User: The target is a DUF1471 domain-containing protein from Serratia. Its site combines a hydrophobic N-terminal helix with loops, helices and strands that mix nonpolar and charged residues.

Target sequence: MKATKYLLALLAFTSFSSLAAIEITREEAAKHTEIGPVTISQDGDDTVGIDHARLSKAVDEKGGKYYVIIGREGKTTFETINAIAYK

Starting minibinder: SEKALLKKLKSEEGFDLLKDAFKVAIKEPESTLFIAVNAILNQAEDILGKESGVDLGVSEFNKELDPDISVDEKVTKADNYLERVRDKVASQ

Here is the predicted structure of the unmutated complex.
């Protein structure tokens, strides 16, 4: 099967043995049970874009395996990222 | 490691593999492969966002993969998006 071939090949890119939560689409999230909202704050001076490692950790600590990002708000030095966690 | 991931993504062979994997994940609804591709992209976004000030826009792109659009349109969107990612990674 094509998917298995690609999964094996992608092991060369990184370790997938992480227990931290992973971002998914809204379509995929429909297959999972919603746990509830998760919010992080980030400093835009320290990173551009969403801090996925921090968000993933926050979701994992709530017992989630997956999350969907629903919004970003605030200013450069105090930006809030809102997500919904799923199991 | 962070160095190993970026090295793979900067190589033509490595990036082509990631791009083909993403298109396969869209065509064959296999959540494990799609999740693996997104994990790689999110890790790359974290590294580039902190080290280079580059935003890959992974979450914004994932919102474009609306369940109501066709598989062919999703594949086209993914192809165009990933070429933009290739350009951003290569400029690092």
């Amino acid at each position: 099967m094509k998917a298995t071939k690609y999964l094996l090949a992608l092991l060369a890119f990184t370790s997938f043995s992480s227990l931290a939560a992973i971002e998914i689409t809204r379509e995929e999230a429909a297959k999972h049970t919603e746990i509830g909202p998760v919010t992080i704050s980030q400093d835009g001076d320290d990173t551009v874009g969403i801090d996925h490692a921090r968000l993933s950790k926050a979701v994992d600590e709530k017992g989630g395996k997956y999350y969907v990002i629903i919004g970003r708000e605030g200013k450069t030095t105090f930006e809030t990222i809102n997500a919904i966690a799923y199991k | 490691s962070e160095k190993a991931l970026l090295k793979k993504l900067k190589s033509e062979e490595g990036f082509d593999l990631l791009k083909d994997a993403f298109k396969v994940a869209i065509k064959e609804p296999e959540s494990t492969l799609f999740i693996a591709v997104n994990a790689i992209l999110n890790q790359a976004e974290d590294i580039l966002g902190k080290e280079s000030g580059v935003d890959l826009g992974v979450s914004e792109f994932n919102k474009e993969l609306d369940p109501d659009i066709s598989v062919d349109e999703k594949v086209t969107k993914a192809d165009n998006y990933l070429e933009r990612v290739r350009d951003k990674v290569a400029s690092q």

How do they meet?

Advisor: Binder helices 1 and 2 lie against the target's N-terminal helix, while helix 3 spans that helix and the region around target E23 and H52. All structures and binding outcomes here are computed predictions, not measurements. Each design is compared with the reference, the best so far, and swaps are always in the binder.

User: What do S31R and A36L do?

Advisor: They bring a large predicted loss. In helix 3, S31 hydrogen-bonds to target E28 and A36 rests against target F16. Both replacements are bigger and may crowd the interface, but the design has no reliable pose to confirm that.

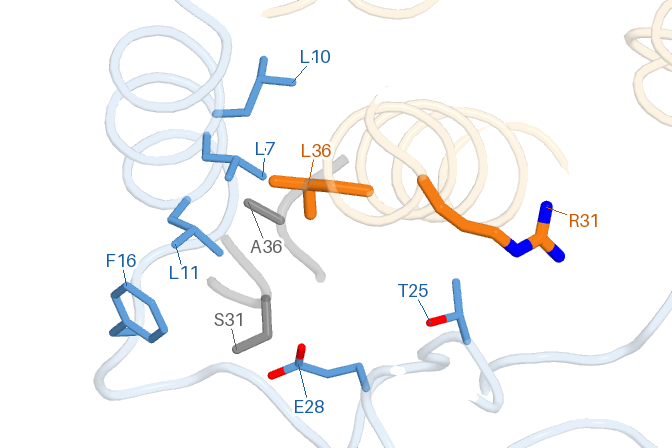
A36L and S31R near target L7, F16 and E28, with old side chains gray, new ones orange and target residues blue. Each close-up shows one of several predicted models, with close polar atoms joined by dashes; only those that persist from model to model count as bonds in the text.

User: How about A21L with E45L?

Advisor: This is a far poorer predicted binder, with no dependable placement. A21 in helix 2 fits against target Y6 and L10, where leucine may be too large. In helix 3, leucine also cannot make E45's hydrogen bond to target H52.

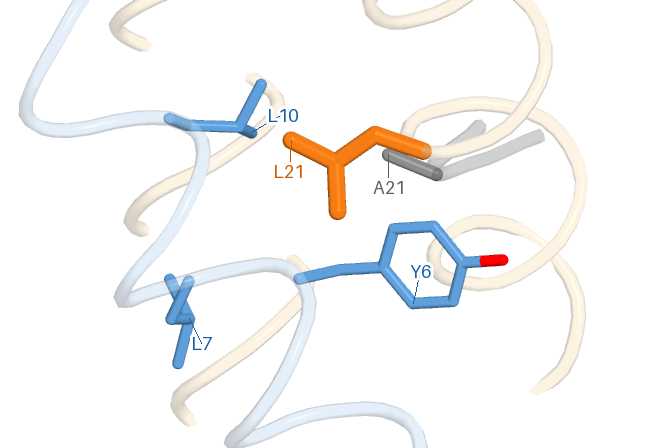
A21L laid onto the reference pose, beside target Y6, L7 and L10.

User: And A21L with E28R?

Advisor: The pair is predicted to be very harmful. Binder E28, in a loop, only grazes target K2 and A3, and the new pose is uncertain. Two losses sharing A21L suggest limited room there, though neither isolates that swap.

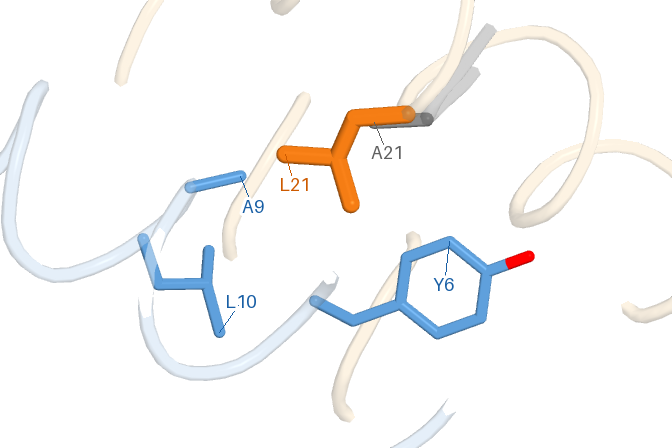
A21L with target Y6, A9 and L10.

User: What happens with A36E and K50E?

Advisor: Affinity is expected to fall sharply, and no clear pose emerges. A36E puts a charge where alanine meets target F16. K50E reverses a helix 3 charge at the fringe of target D46, T47 and D51. Charge burial and repulsion are both plausible costs.

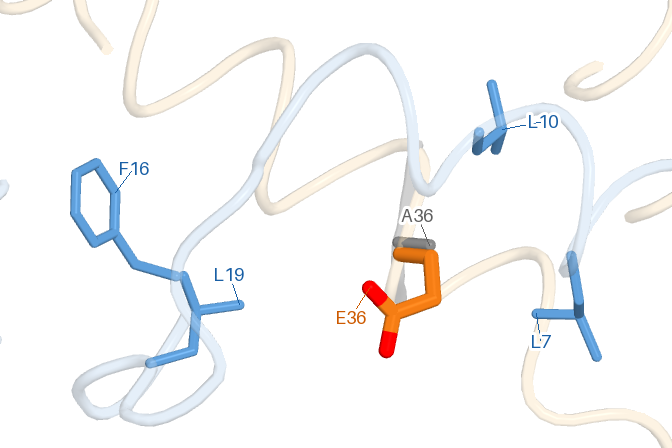
A36E among target L7, L10, F16 and L19.

User: What about K8L and V24I?

Advisor: They give a large predicted gain, and this design becomes the reference. In helix 1, K8 touches target A12 and F13, while leucine keeps the F13 contact without carrying a charge. In helix 2, V24 meets target K2 and Y6, and isoleucine meets A3 and Y6.

Elsewhere, binder A4 picks up target F16 as binder A36 loses it, and binder S31 adds a hydrogen bond to target K31. More hydrophobic cover probably suits the target helix, but this design cannot separate the swaps.

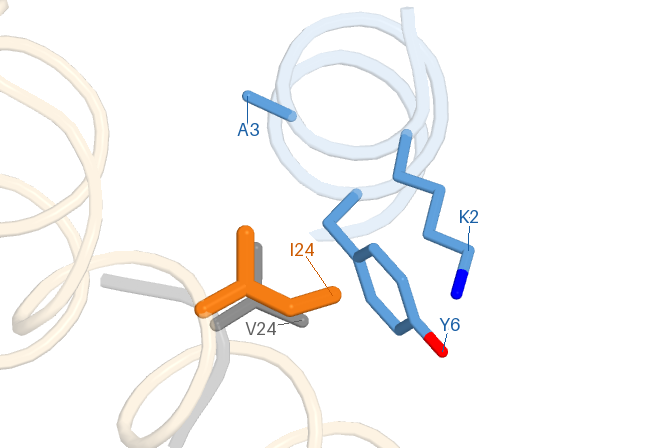
V24I beside target K2, A3 and Y6.

User: How do A4Q and E45F fare?

Advisor: They are predicted to weaken binding greatly, leaving the pose unresolved. Glutamine makes helix 1's contact with target F16 larger and more polar. Phenylalanine removes a negative charge near target E23, but also forfeits E45's hydrogen bond to target H52.

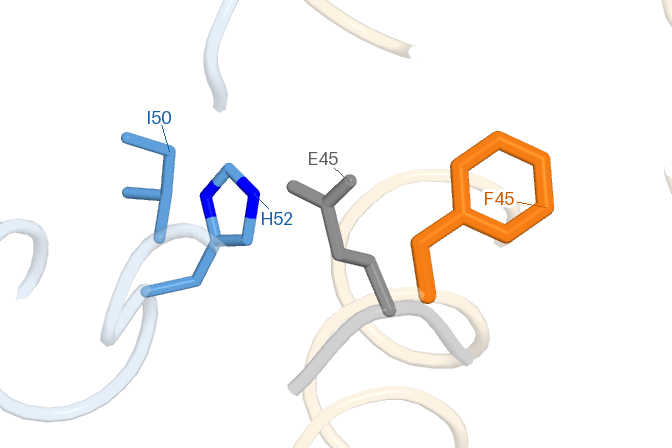
E45F laid onto the reference pose, near target I50 and H52.

User: And S1M with I40Y?

Advisor: The predicted loss is large. Binder S1 only brushes target F16, whereas I40 in helix 3 nestles against target L10, F13 and T14. Neither replacement holds a stable contact, and binder A4, L17 and D20 each lose packing on the target helix. Tyrosine may be too bulky here.

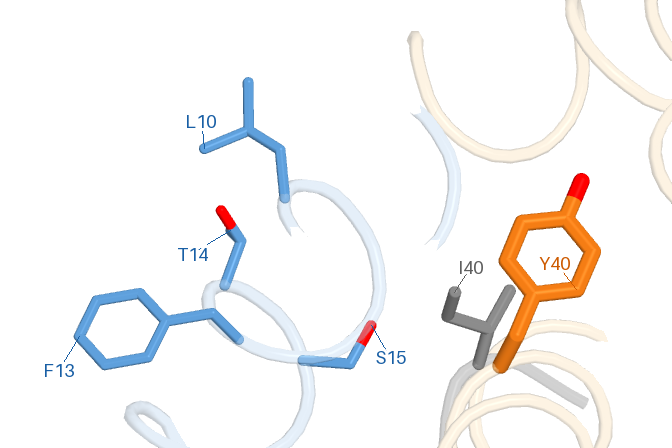
I40Y with target L10, F13, T14 and S15.

User: What comes of T32Y and K50T?

Advisor: They are expected to reduce affinity severely. In the reference's helix 3, T32 lies against target L7 and K50 forms a salt bridge with target D51. Added bulk or the missing charge could be responsible, but the new contacts cannot be trusted.

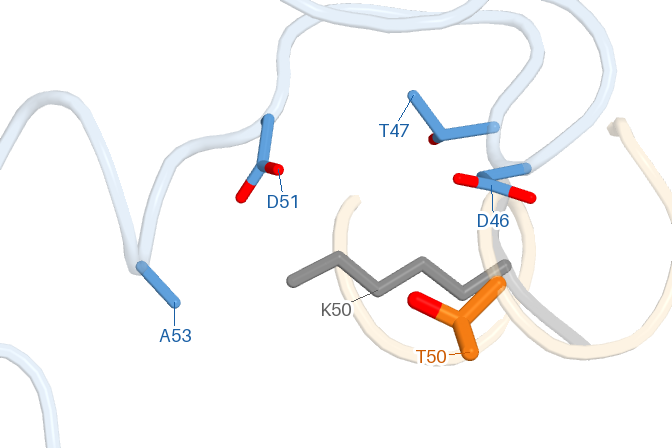
K50T laid onto the reference pose, near target D46, T47 and D51.

User: How about A39E and I40T?

Advisor: That design is a much poorer predicted binder. In helix 3, E39 keeps alanine's contact with target I22 and adds F16, placing a charge among nonpolar groups. T40 retains target T14 but loses L10 and F13. Binder N42 gains hydrogen bonds, apparently too little to compensate.

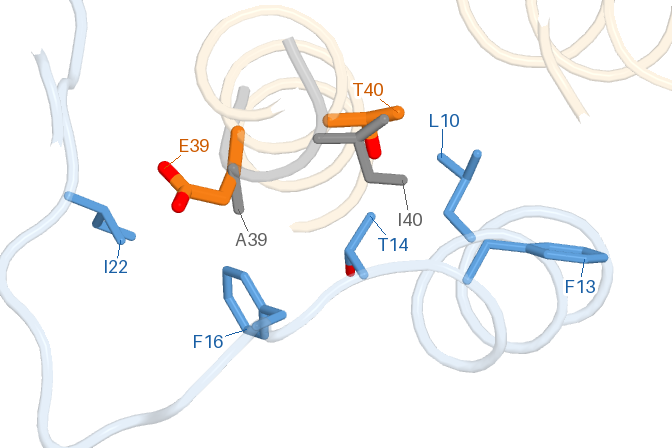
I40T and A39E with target L10, F13, T14, F16 and I22.

User: What do D55N and S59T do?

Advisor: Together they are predicted to be very harmful. D55, in a loop, touches target V48 and G49, and S59 in helix 4 hydrogen-bonds to target E23. Both swaps are conservative, and without a credible pose the contacts do not explain the loss.

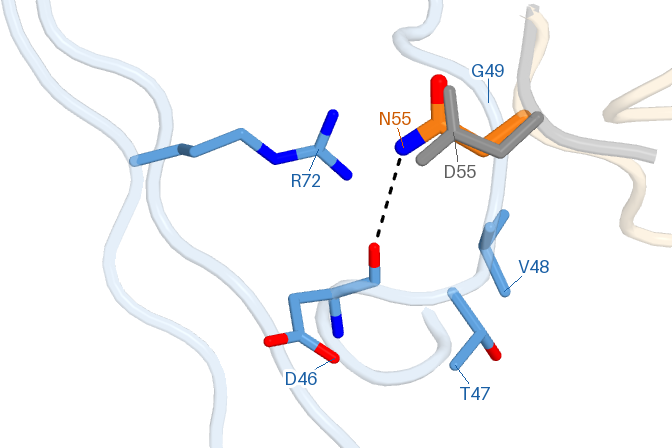
D55N near target D46, V48, G49 and R72.

User: And G53W with S59H?

Advisor: Predicted binding is far weaker. Loop residue G53 hardly reaches target V48, while tryptophan meets target G49 and makes a backbone hydrogen bond with T47. H59 keeps the bond to target E23 and adds I50 and I69. However, the binder shifts, losing A4's contact with target F16 and L17's with target L10. The local gains may cost the wider fit.

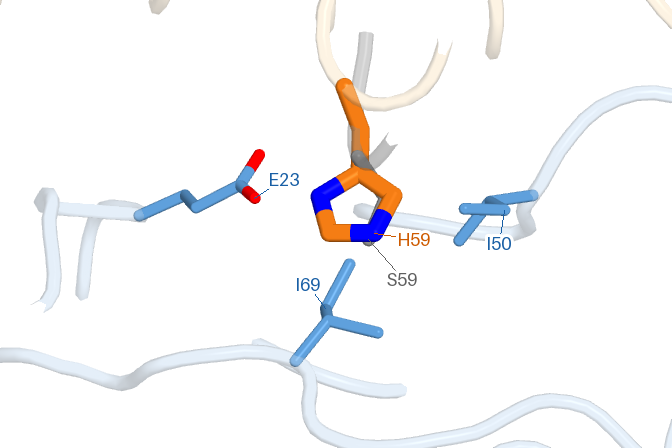
S59H beside target E23, I50 and I69.

User: What happens with F34M and P67A?

Advisor: A large predicted loss follows, with the binder's placement in doubt. F34 in helix 3 covers target T25 and E28, and loop residue P67 touches target E27. Losing the aromatic surface or proline's rigidity could loosen this edge.

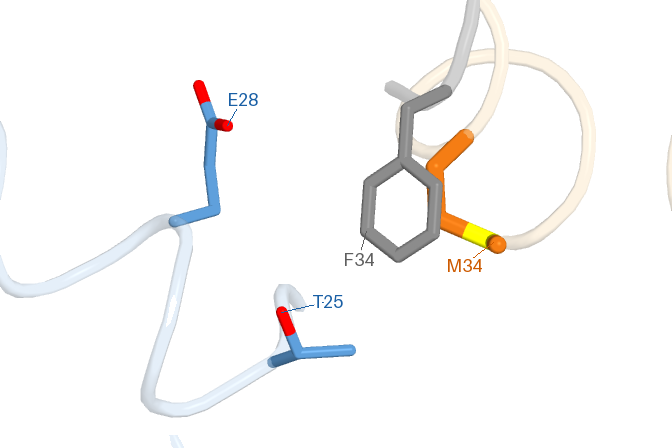
F34M with target T25 and E28.

User: How do A39L and N42L fare?

Advisor: They are expected to reduce affinity greatly, and the pose is unreliable. A39 sits against target I22, while N42, a turn along helix 3, contacts target H52 and hydrogen-bonds to the E23 backbone. Leucine's side chain cannot supply that bond, and may be oversized at 39.

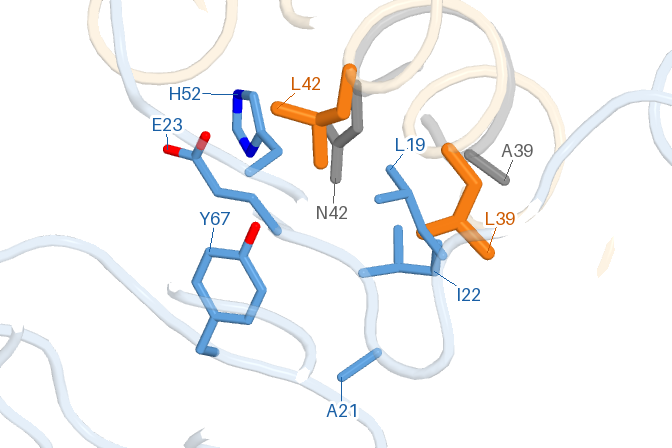
N42L and A39L laid onto the reference pose, near target I22, E23 and H52.

User: What about D55S and S59A?

Advisor: These make a far poorer predicted binder with no settled pose. Serine shortens the side chain facing target V48 and G49, and alanine removes the hydroxyl that bonds to target E23. Either could matter.

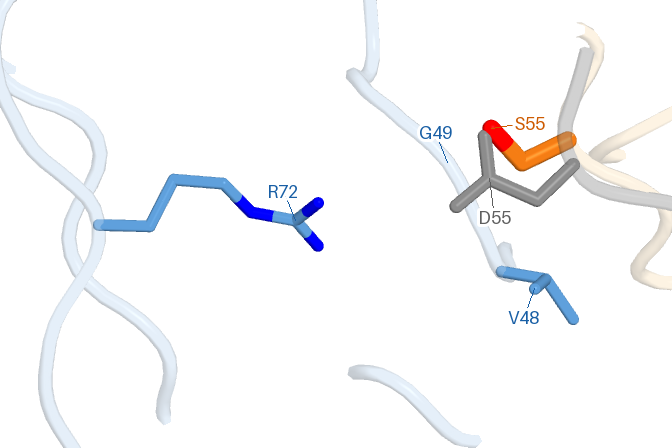
D55S laid onto the reference pose, near target V48, G49 and R72.

User: And E30D with A39S?

Advisor: The combination is predicted to be strongly harmful. Loop residue E30 has no lasting contact, whereas aspartate reaches target A3, and S39 still touches target I22. Those contacts do not explain the result, though elsewhere binder L17 loses target F13 and binder F34 loses target E28.

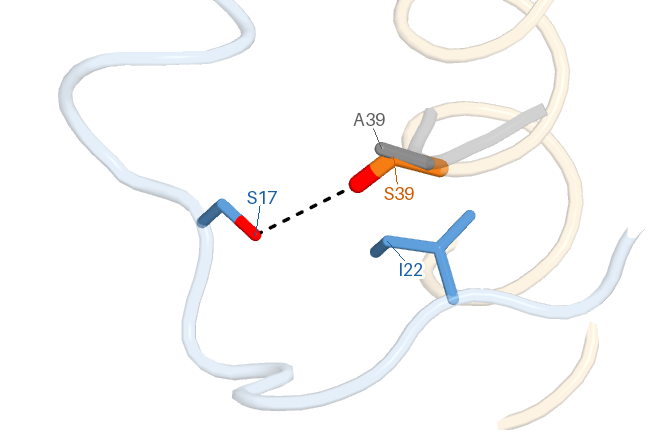
A39S beside target S17 and I22.

User: What comes of S59T and P67K?

Advisor: They are predicted to strengthen binding, and both join the reference. T59 preserves the hydrogen bond to target E23 and adds packing against I69, plausibly through its extra methyl group. K67 gives up proline's contact with target E27, but neighboring binder D66 now meets target T25 and bonds to the R26 backbone. Either swap may contribute, and the earlier loss alongside D55N shows that S59T guarantees no gain.

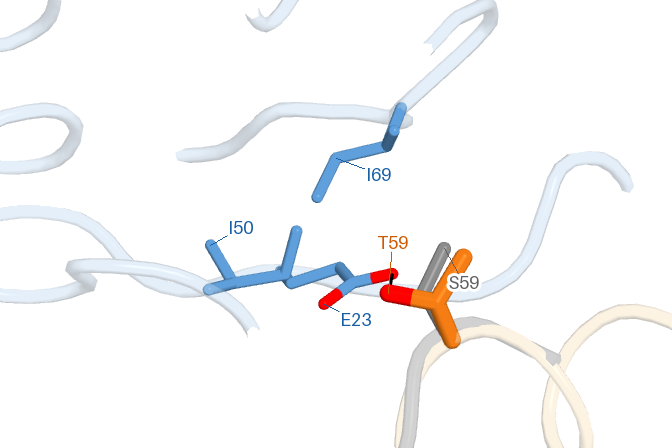
S59T with target E23, I50 and I69.

User: How about L8K and I35V?

Advisor: The result is a large predicted loss. L8 covers target F13 and F16 in the reference, while the restored lysine meets A12 and F13. In helix 3, valine keeps I35's partners, target I22 and Y66. Binder A4 also loses target F16, which suggests trouble at helix 1 without clearing I35V.

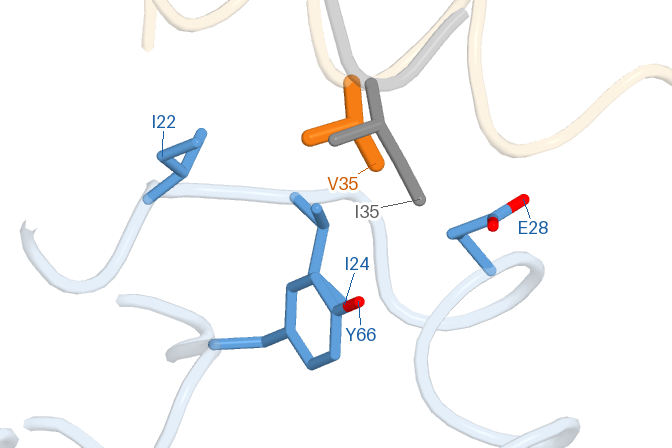
I35V among target I22, I24, E28 and Y66.

User: And L8K with D55N?

Advisor: This pair is predicted to weaken binding greatly. Lysine again trades target F16 for A12, and binder A4 again loses its contact. N55 keeps target V48, adds G49 and bonds to the D46 backbone. The repeated pattern favors leucine at 8, although D55N also appears in two losing designs.

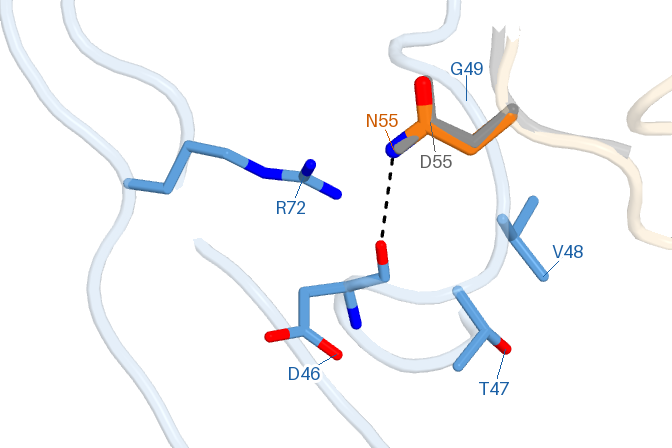
D55N with target D46, T47, V48 and G49.

User: Which design is best overall?

Advisor: The one carrying K8L, V24I, S59T and P67K. It is a far better predicted binder than the start, and its interface is modelled with confidence.

Final sequence: SEKALLKLLKSEEGFDLLKDAFKIAIKEPESTLFIAVNAILNQAEDILGKESGVDLGVTEFNKELDKDISVDEKVTKADNYLERVRDKVASQ

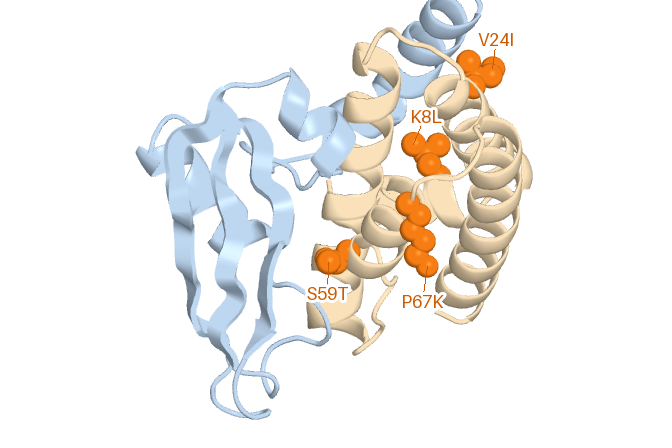
The final complex, with the target pale blue, the binder pale orange and side chains that differ from the start as orange spheres.

User: What does this target want from a binder?

Advisor: The predictions favor hydrophobic cover along its N-terminal helix: binder A4, L5 and L8 around target F13 and F16, binder L17, A21, I24 and L33 around target Y6, and binder I40 against target L10, F13 and T14. Binder F34 and I35 extend the packing to target T25, I22 and Y66.

Around that cover, they favor matched polar groups. Binder S31 bonds to target E28 and K31, binder N42 and T59 to target E23, and binder E45 to target H52, while binder K50 pairs with target D51. They also favor keeping binder D55 beside target V48.

Because the swaps come in pairs, each position's preference is an inference. With that limit, the predictions favor leaving alanine at binder positions 21, 36 and 39, and avoiding charges against the nonpolar helix, bulky or polar replacements at 40, and hydrophobic swaps that erase hydrogen bonds.